# Side-chain changes in a minibinder against Rus resolvase

A phenylalanine juts from a helix of the Rus Holliday junction resolvase, amid a hydrophobic patch that lies beside a strand and a proline-containing loop. A 92-residue minibinder was modelled against this site. All structures and binding effects were computed, not measured, and may be mistaken.

Target sequence: MISISVPLPAKELSPNARVHWRVKARATKSARENAFAAAIVHGKPMWKAASVLCVFTFKDKRSRDRDNLLSSLKAVFDGLADAGVVANDSALTYKPVEITAPDKANPRVVIYIEETK

Starting binder: GRLEEAVRIFKRAFEALVELFKKEGDPRKFSKKEKRKLRTIHSVFKSALRVMEELGGDDEKGEYTRSRFRNALSAANELLAKLAEKEAEEKQ

Co-folded model of the target and the binder:
């Protein structure tokens, strides 16, 4: 099992976001590169199949739409593939997301990746 | 300004890291030139992060940028540590 920590996804990456394509492309590239940097320390396991558990820590207890949380992380999963954790994101199976108690000082997403079968 | 320059040099160094990693992902196999490039990349990340921590905003955008810089520096540190382990093994 390996893990990475990235910031909460930029608002532009929400599936509900209405932004110019250049703004979304820039945010996508930034998130993908950040995930790449967080992941390359784990080497290139190139797992054929892996499960991901995404654990969100927000600044507050506001209600969040859980269905949109994974969609906002597409760039992060592409970054895992760029780093050689898996060959491509089709190798990933997604566990239900978790949301922790708030942490105003350190809002984040921790992503746990585990080889399966 | 200093902040804008730090972001610019970070982006250039990050592109170099991606290129280096795509060519050879195992730092223990780096050539002498690649090792030197990694040390330069590390130095740039360290300098850029110092500026970002000094001058960066306290908002979500500032925190995101600090996270990017910290993760990049941590990656460079870990790759350098793997190089140091190999060099120590070779001297025994």
């Amino acid at each position: 099992m390996i893990s990475i920590s990235v910031p909460l996804p930029a608002k532009e990456l929400s599936p509900n976001a209405r932004v110019h394509w250049r703004v979304k492309a820039r945010a996508t590239k930034s998130a993908r590169e950040n995930a790449f940097a967080a992941a390359i320390v784990h080497g290139k396991p190139m797992w054929k199949a892996a499960s991901v558990l995404c654990v969100f820590t927000f600044k507050d207890k506001r209600s969040r739409d859980r269905d949109n949380l994974l969609s906002s992380l597409k760039a992060v999963f592409d970054g895992l593939a760029d780093a050689g954790v898996v060959a491509n994101d089709s190798a990933l199976t997604y566990k239900p997301v978790e949301i922790t108690a708030p942490d105003k000082a350190n809002p984040r997403v921790v992503i746990y990746i585990e080889e399966t079968k | 300004g200093r902040l804008e320059e730090a972001v610019r040099i970070f982006k250039r160094a990050f592109e170099a890291l991606v290129e280096l990693f795509k060519k050879e992902g195992d730092p223990r196999k780096f050539s002498k030139k690649e090792k030197r490039k990694l040390r330069t990349i590390h130095s740039v990340f360290k300098s850029a992060l110092r500026v970002m921590e000094e001058l960066g905003g306290d908002d979500e955008k500032g925190e995101y940028t600090r996270s990017r810089f910290r993760n990049a520096l941590s990656a460079a540190n870990e790759l350098l540590a793997k190089l140091a382990e190999k060099e120590a093994e070779e001297k025994q």

The starting design met the target with helices 1 and 3. Each new design was made from, and compared with, the best so far, called the baseline.

## Glu63→Asp

Glu63→Asp shortened a helix 3 residue with no lasting target contact. The change was predicted to be a non-event for binding, and the baseline stood. Aspartate also stayed clear of the target, which probably explained the indifference.

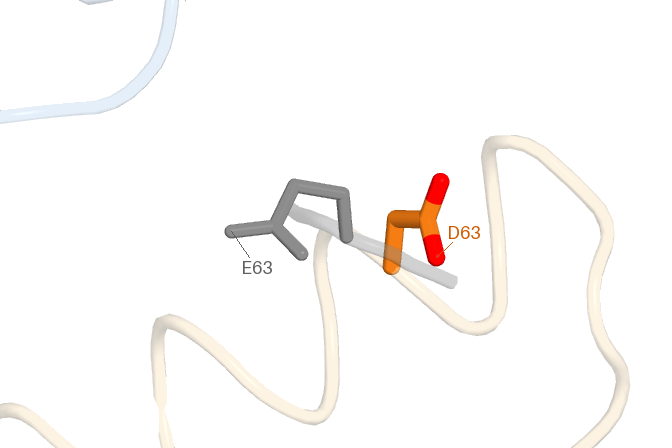
Glu63→Asp is shown with the old side chain gray and the new one orange; target residues, blue elsewhere, are too distant to appear. These views use one predicted model apiece and draw its polar contacts as dashes; the discussion ignores those that don't recur across predictions.

## Phe14→Glu and Tyr64→Lys

Phe14→Glu replaced a helix 1 ring lying against target Glu33 and Ala37, and Tyr64→Lys a helix 3 ring against target Pro7 and Ser30. The variant was predicted to be far less able to bind. No reliable binding mode emerged, perhaps because charged side chains replaced aromatic packing poorly.

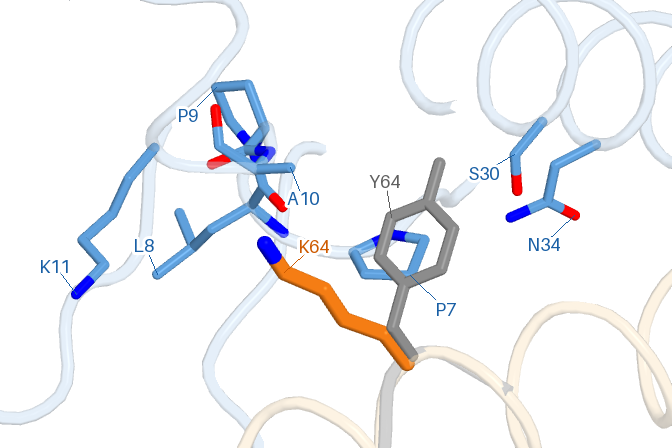
Tyr64→Lys is laid onto the earlier pose, near target Pro7, Ala10 and Ser30.

## Phe21→Val and Ser67→Leu

Phe21→Val shrank a helix 1 residue touching target Phe36, Ile40, Lys44 and Ala83, while Ser67→Leu enlarged one touching target Pro7. The pair made for a much worse predicted binder. It could not be placed with confidence; lost packing or new crowding may have been responsible.

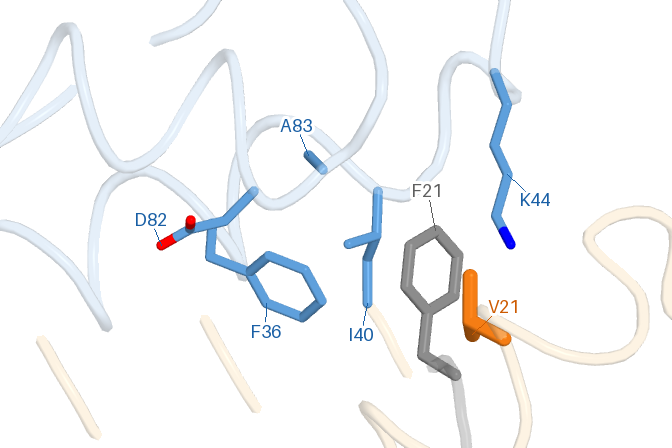
Phe21→Val is shown with target Phe36, Ile40, Lys44 and Ala83.

## Phe21→Met and Lys82→Val

Phe21→Met removed the same ring, and Lys82→Val removed a hydrogen bond donor to the backbone of target Val41. Together they rendered the binder far less potent in the prediction. The pose was uncertain, leaving the loss unexplained by contacts.

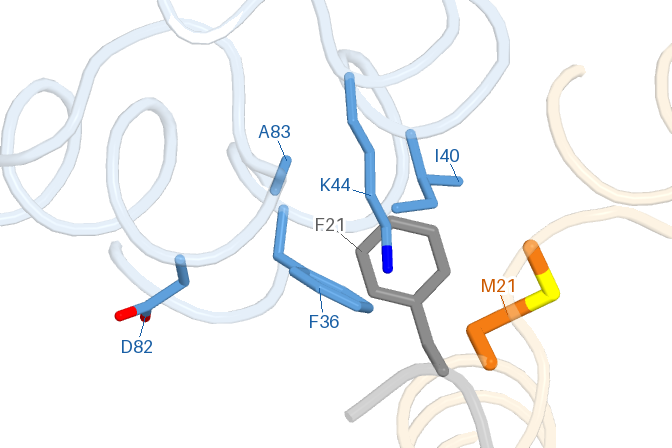
Phe21→Met appears beside target Phe36, Ile40 and Lys44.

## Ser47→Ala, Glu63→Asp and Asn71→Asp

Ser47→Ala and Glu63→Asp altered residues without stable target contacts, whereas Asn71→Asp replaced an amide hydrogen-bonded to target Asn34 and the Ser5 backbone. The computed result was a large loss for binding. No dependable pose remained. Aspartate was a plausible cause, since a charge is costly to bury, but it was not tested alone.

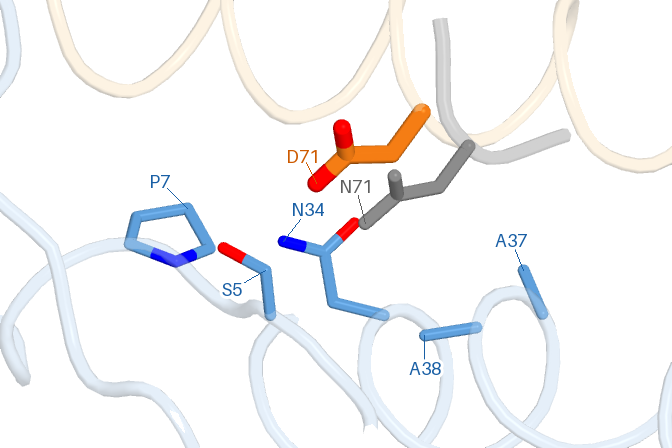
Asn71→Asp is shown among target Ser5, Pro7 and Asn34.

## Phe14→Arg and Ala72→Phe

Phe14→Arg replaced the ring on target Glu33 and Ala37, and Ala72→Phe enlarged a residue that grazed Ala37. The variant was expected to be less able to bind. The new phenylalanine met target Glu33, Phe36 and Ala37. The arginine formed a salt bridge with target Glu33 but approached Lys29, whose like charge may have offset the gains.

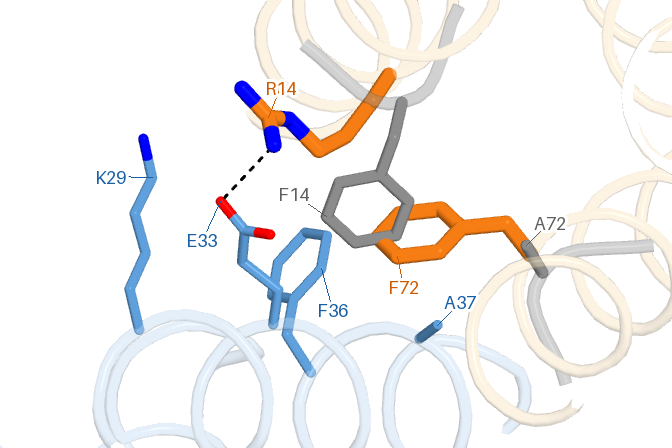
Phe14→Arg and Ala72→Phe face target Lys29, Glu33, Phe36 and Ala37.

## Phe21→Leu, Ser47→Ala and Ala75→Thr

Phe21→Leu replaced the ring on target Phe36, Ile40, Lys44 and Ala83. Ser47→Ala lay off the interface in helix 2, and Ala75→Thr altered a contact with target Ile40. These changes made for a far better predicted binder, and all three entered the baseline.

The pose shifted. Leucine settled against target Phe36, Ala37 and Ile40, and threonine against Ala37, while binder Ala47 remained uninvolved. Binder Lys22 reached target Phe36, and binder Phe14 traded target Ala37 for Asn34. A smaller but still hydrophobic residue 21 may have let the helices seat better, although no single change could be credited.

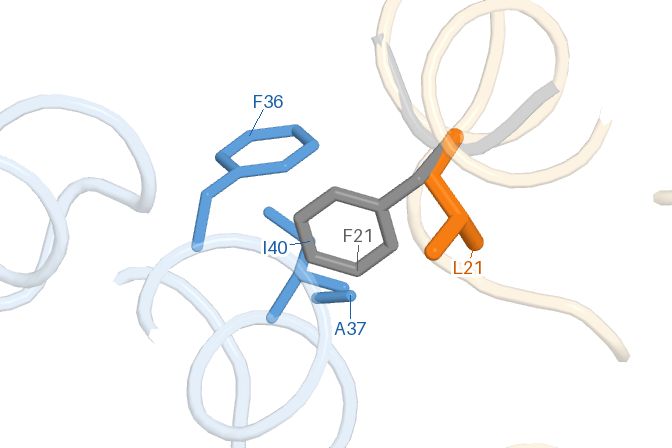
Phe21→Leu is shown by target Phe36, Ala37 and Ile40, with the old binder laid onto the new pose.

## Glu63→Arg and Tyr64→Ala

Glu63→Arg reversed a charge now paired with target Lys59, and Tyr64→Ala removed a ring now resting on target Ala10. The changes rendered the modelled binder less potent than the baseline. Arginine lay against the like-charged lysine and alanine lost touch with the target, so either could have contributed.

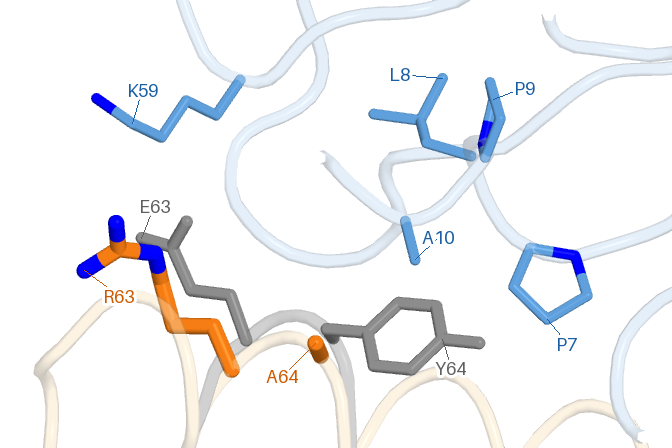
Glu63→Arg and Tyr64→Ala appear with target Pro9, Ala10 and Lys59.

## Leu21→Val, Glu60→Asp and Glu78→Ala

Leu21→Val shortened the residue on target Phe36, Ala37 and Ile40. Glu60→Asp and Glu78→Ala altered residues that skimmed target Lys11 and Val41, respectively. The set was roughly neutral for predicted binding and was not kept. Valine lost target Ala37, while aspartate formed a salt bridge with Lys11 and alanine contacted Val41, suggesting that gains and losses cancelled.

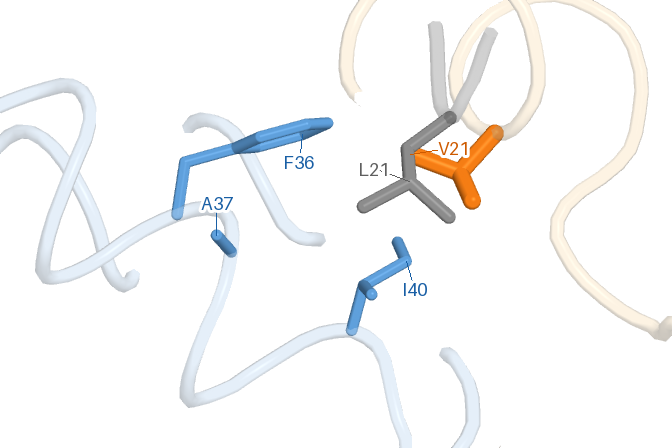
Leu21→Val is shown against target Phe36, Ala37 and Ile40.

## Leu21→Val

Leu21→Val was then made alone at the same patch. It was predicted to leave the binder far less able to bind. Valine again missed target Ala37, probably for lack of reach. By inference, Glu60→Asp, Glu78→Ala or both had compensated in the preceding design.

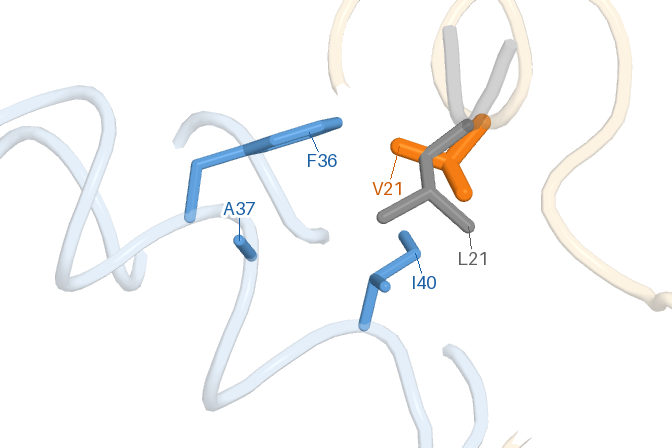
Leu21→Val appears beside target Phe36, Ala37 and Ile40.

## Asn71→Trp

Asn71→Trp enlarged a residue that touched target Val6 and Pro7 and hydrogen-bonded to the Ser5 backbone. It made for a worse predicted binder. Tryptophan kept those interactions and reached target Asn34, but binder Thr75 left target Ala37, suggesting that the bulky ring propped helix 3 away.

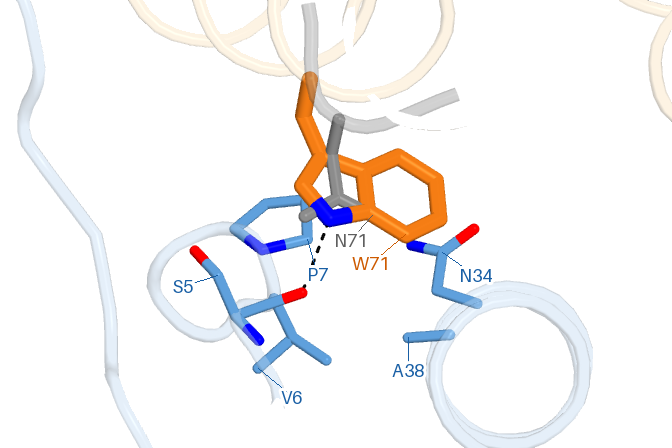
Asn71→Trp is shown with target Ser5, Val6, Pro7 and Asn34.

## Phe14→Asn and Leu79→Glu

Phe14→Asn replaced the ring on target Glu33 and Asn34, and Leu79→Glu altered a helix 3 contact with target Val41. The pair rendered the binder much less potent by computation. No credible pose was found, possibly because both positions had exchanged hydrophobic surface for polar groups.

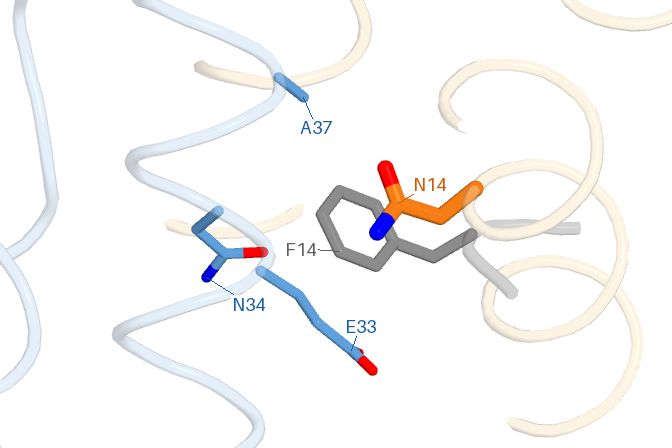
Phe14→Asn faces target Glu33, Asn34 and Ala37.

## Leu79→Val

Leu79→Val trimmed the side chain lying on target Val41. It was a predicted gain for binding and joined the baseline. The new residue only brushed its target neighbor, so the contacts did not explain the improvement.

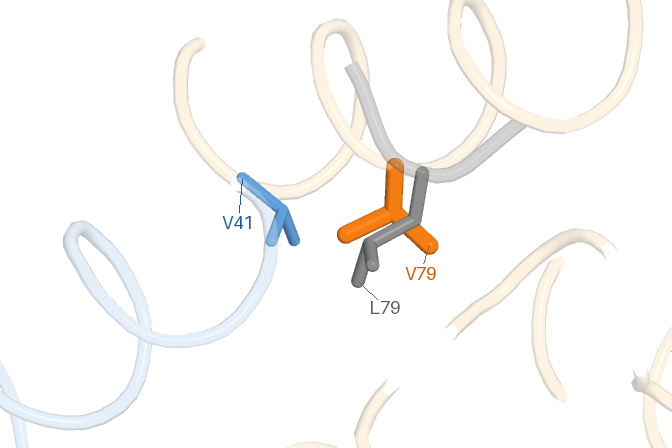
Leu79→Val is shown next to target Val41.

## Gly25→Val

Gly25→Val added a side chain in the loop after helix 1, where glycine had scarcely reached target Ile40 and Val41. The variant was expected to be far less able to bind. Valine met target Ile40 and Lys44, but binder Leu21 lost target Phe36 and binder Val18 lost target Glu33. The added bulk may have displaced helix 1 or strained a turn suited to glycine.

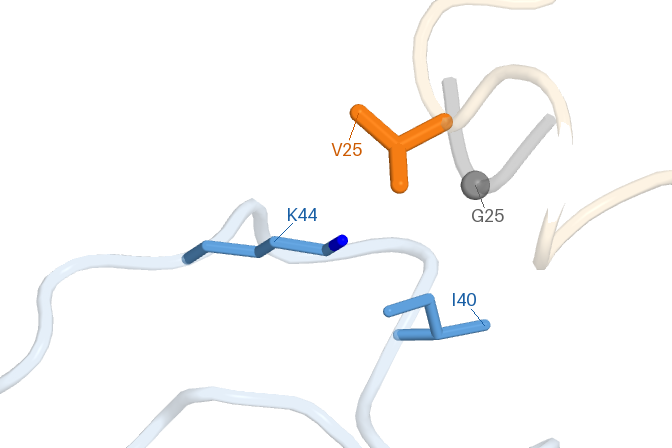
Gly25→Val appears near target Ile40 and Lys44.

## Arg68→Gln and Lys82→Ile

Arg68→Gln replaced a residue in marginal contact with target Pro7 and Ser30, and Lys82→Ile one that now only grazed target Val41. They made for a better predicted binder, and both were kept. Glutamine hydrogen-bonded to target Ser30, while isoleucine and binder Pro27 closed on target Val41. Either side chain may have matched its surroundings better than a long, flexible cation.

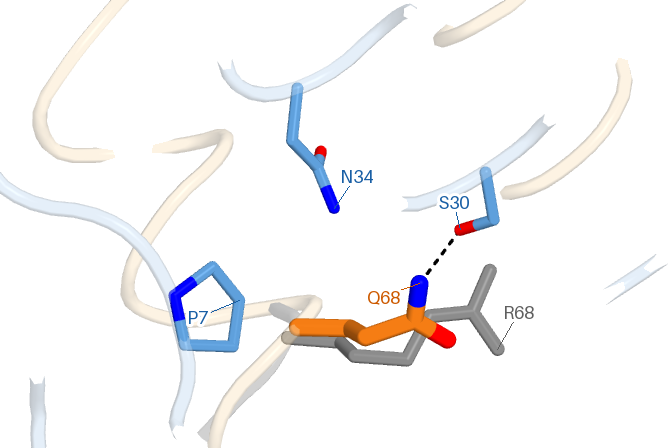
Arg68→Gln is shown with target Pro7, Ser30 and Asn34.

## Leu21→Ile and Tyr64→Leu

Leu21→Ile moved the branch point of the residue on target Phe36, Ala37 and Ile40, and Tyr64→Leu removed the ring on target Ala10. The changes rendered the modelled binder far less potent. Its placement became uncertain, suggesting that hydrophobicity without a matching shape was insufficient at one or both positions.

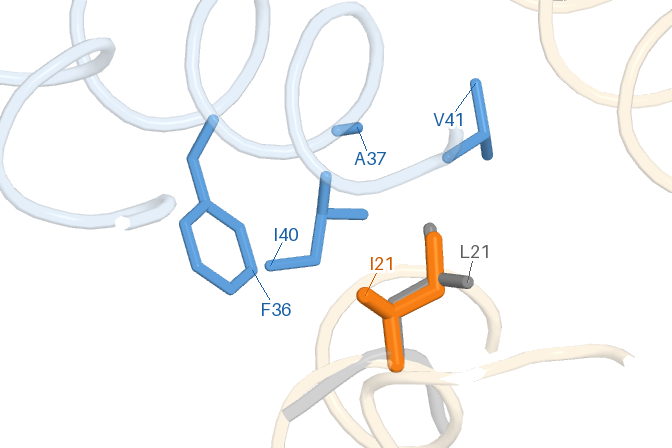
Leu21→Ile appears among target Phe36, Ala37, Ile40 and Val41.

## Lys11→Asp

Lys11→Asp reversed a charge on binder helix 1 that had no persistent target partner. It was a non-event for predicted binding and was not retained. Aspartate found no partner either, consistent with a peripheral position.

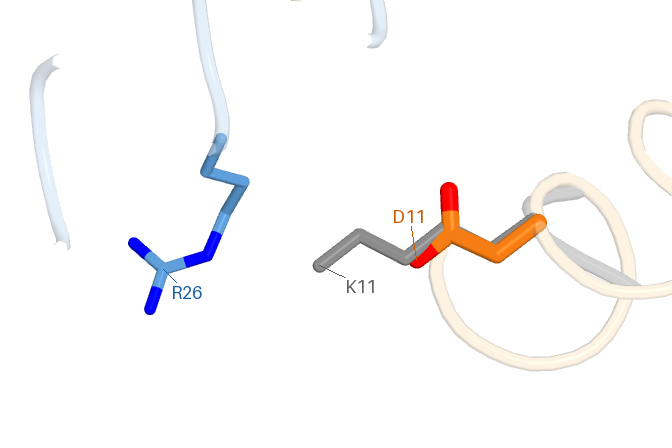
Lys11→Asp is shown with target Arg26.

## Glu60→Asp and Asn71→Val

Glu60→Asp shortened an acid by then paired with target Lys11, and Asn71→Val replaced the amide on target Ser5, Val6 and Pro7. The variant was predicted to be better able to bind and became the baseline.

Aspartate formed salt bridges with target Lys59 and Arg62, and binder Asp58 paired with target Lys104. Binder Glu63 exchanged its salt bridge to target Lys59 for a backbone hydrogen bond. Valine lay against target Ser5, Val6 and Pro7 without the former hydrogen bond. Better charge pairing, compact nonpolar packing or both apparently outweighed the withdrawal of binder Val18 and Leu21 from target Phe36.

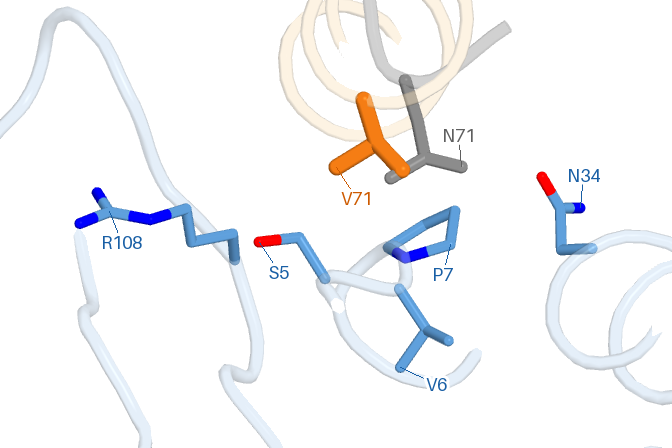
Asn71→Val appears beside target Ser5, Val6, Pro7 and Asn34.

## Phe14→Tyr and Tyr64→Phe

Phe14→Tyr added a hydroxyl to the ring on target Glu33 and Asn34, and Tyr64→Phe removed one from the ring on target Pro9 and Ala10. They made for an essentially unchanged predicted binder and were not kept. Tyrosine hydrogen-bonded to target Asn34 but left Glu33, and phenylalanine preserved the earlier packing. The rings therefore seemed to matter more than the hydroxyls.

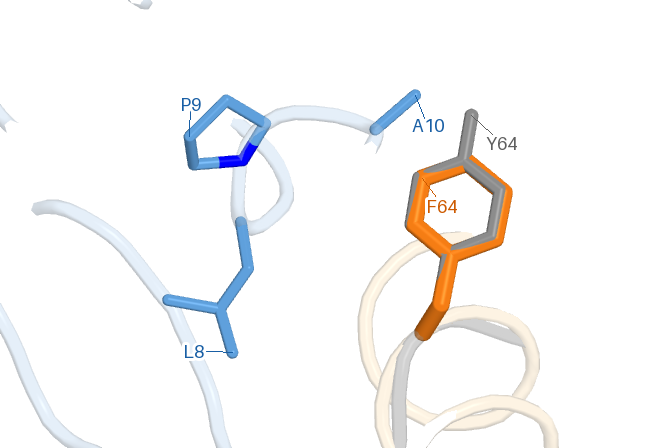
Tyr64→Phe is shown against target Leu8, Pro9 and Ala10.

## The best design and what the target favored

The best design arose from Glu60→Asp and Asn71→Val, and also carried Phe21→Leu, Ser47→Ala, Arg68→Gln, Ala75→Thr, Leu79→Val and Lys82→Ile. It was predicted to bind far better than the start, with a confidently modelled interface.

Final binder: GRLEEAVRIFKRAFEALVELLKKEGDPRKFSKKEKRKLRTIHSVFKAALRVMEELGGDDDKGEYTRSQFRVALSTANEVLAILAEKEAEEKQ

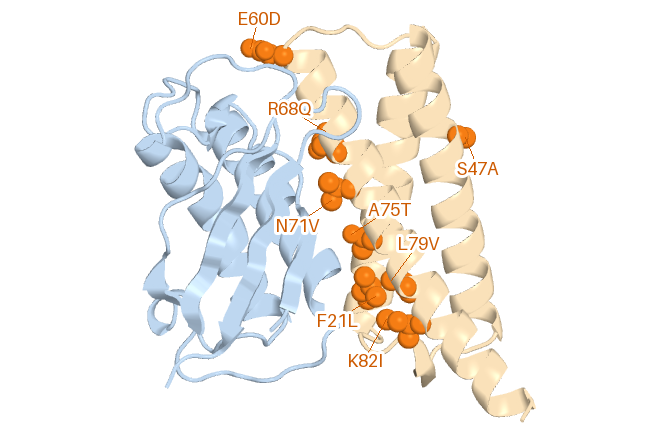
The final complex is shown with the target pale blue, the binder pale orange and side chains that differ from the start as orange spheres.

The predictions favored closely fitted, largely nonpolar packing along the target helix: binder Leu21 on target Ala37 and Ile40, Thr75 on Ala37, and Pro27 and Ile82 on Val41, with valine preferred to leucine at position 79. Aromatic residues appeared to suit binder position 14, over target Glu33 and Asn34, and position 64, over Pro9 and Ala10. A compact valine at 71 fitted the target strand, with glutamine at 68 beside target Pro7. Acids at binder positions 58, 60 and 63 complemented target Lys59, Arg62 and Lys104, while binder Ser67 and Arg70 hydrogen-bonded to the backbones of target loops.

The clearest things to avoid, each tested alone, were valine at binder position 21, valine in place of Gly25 and tryptophan at 71. Less certainly, because the changes came in combination, the predictions disfavored losing the rings at 14 and 64, a positive charge at 63, and acids at 71 or 79.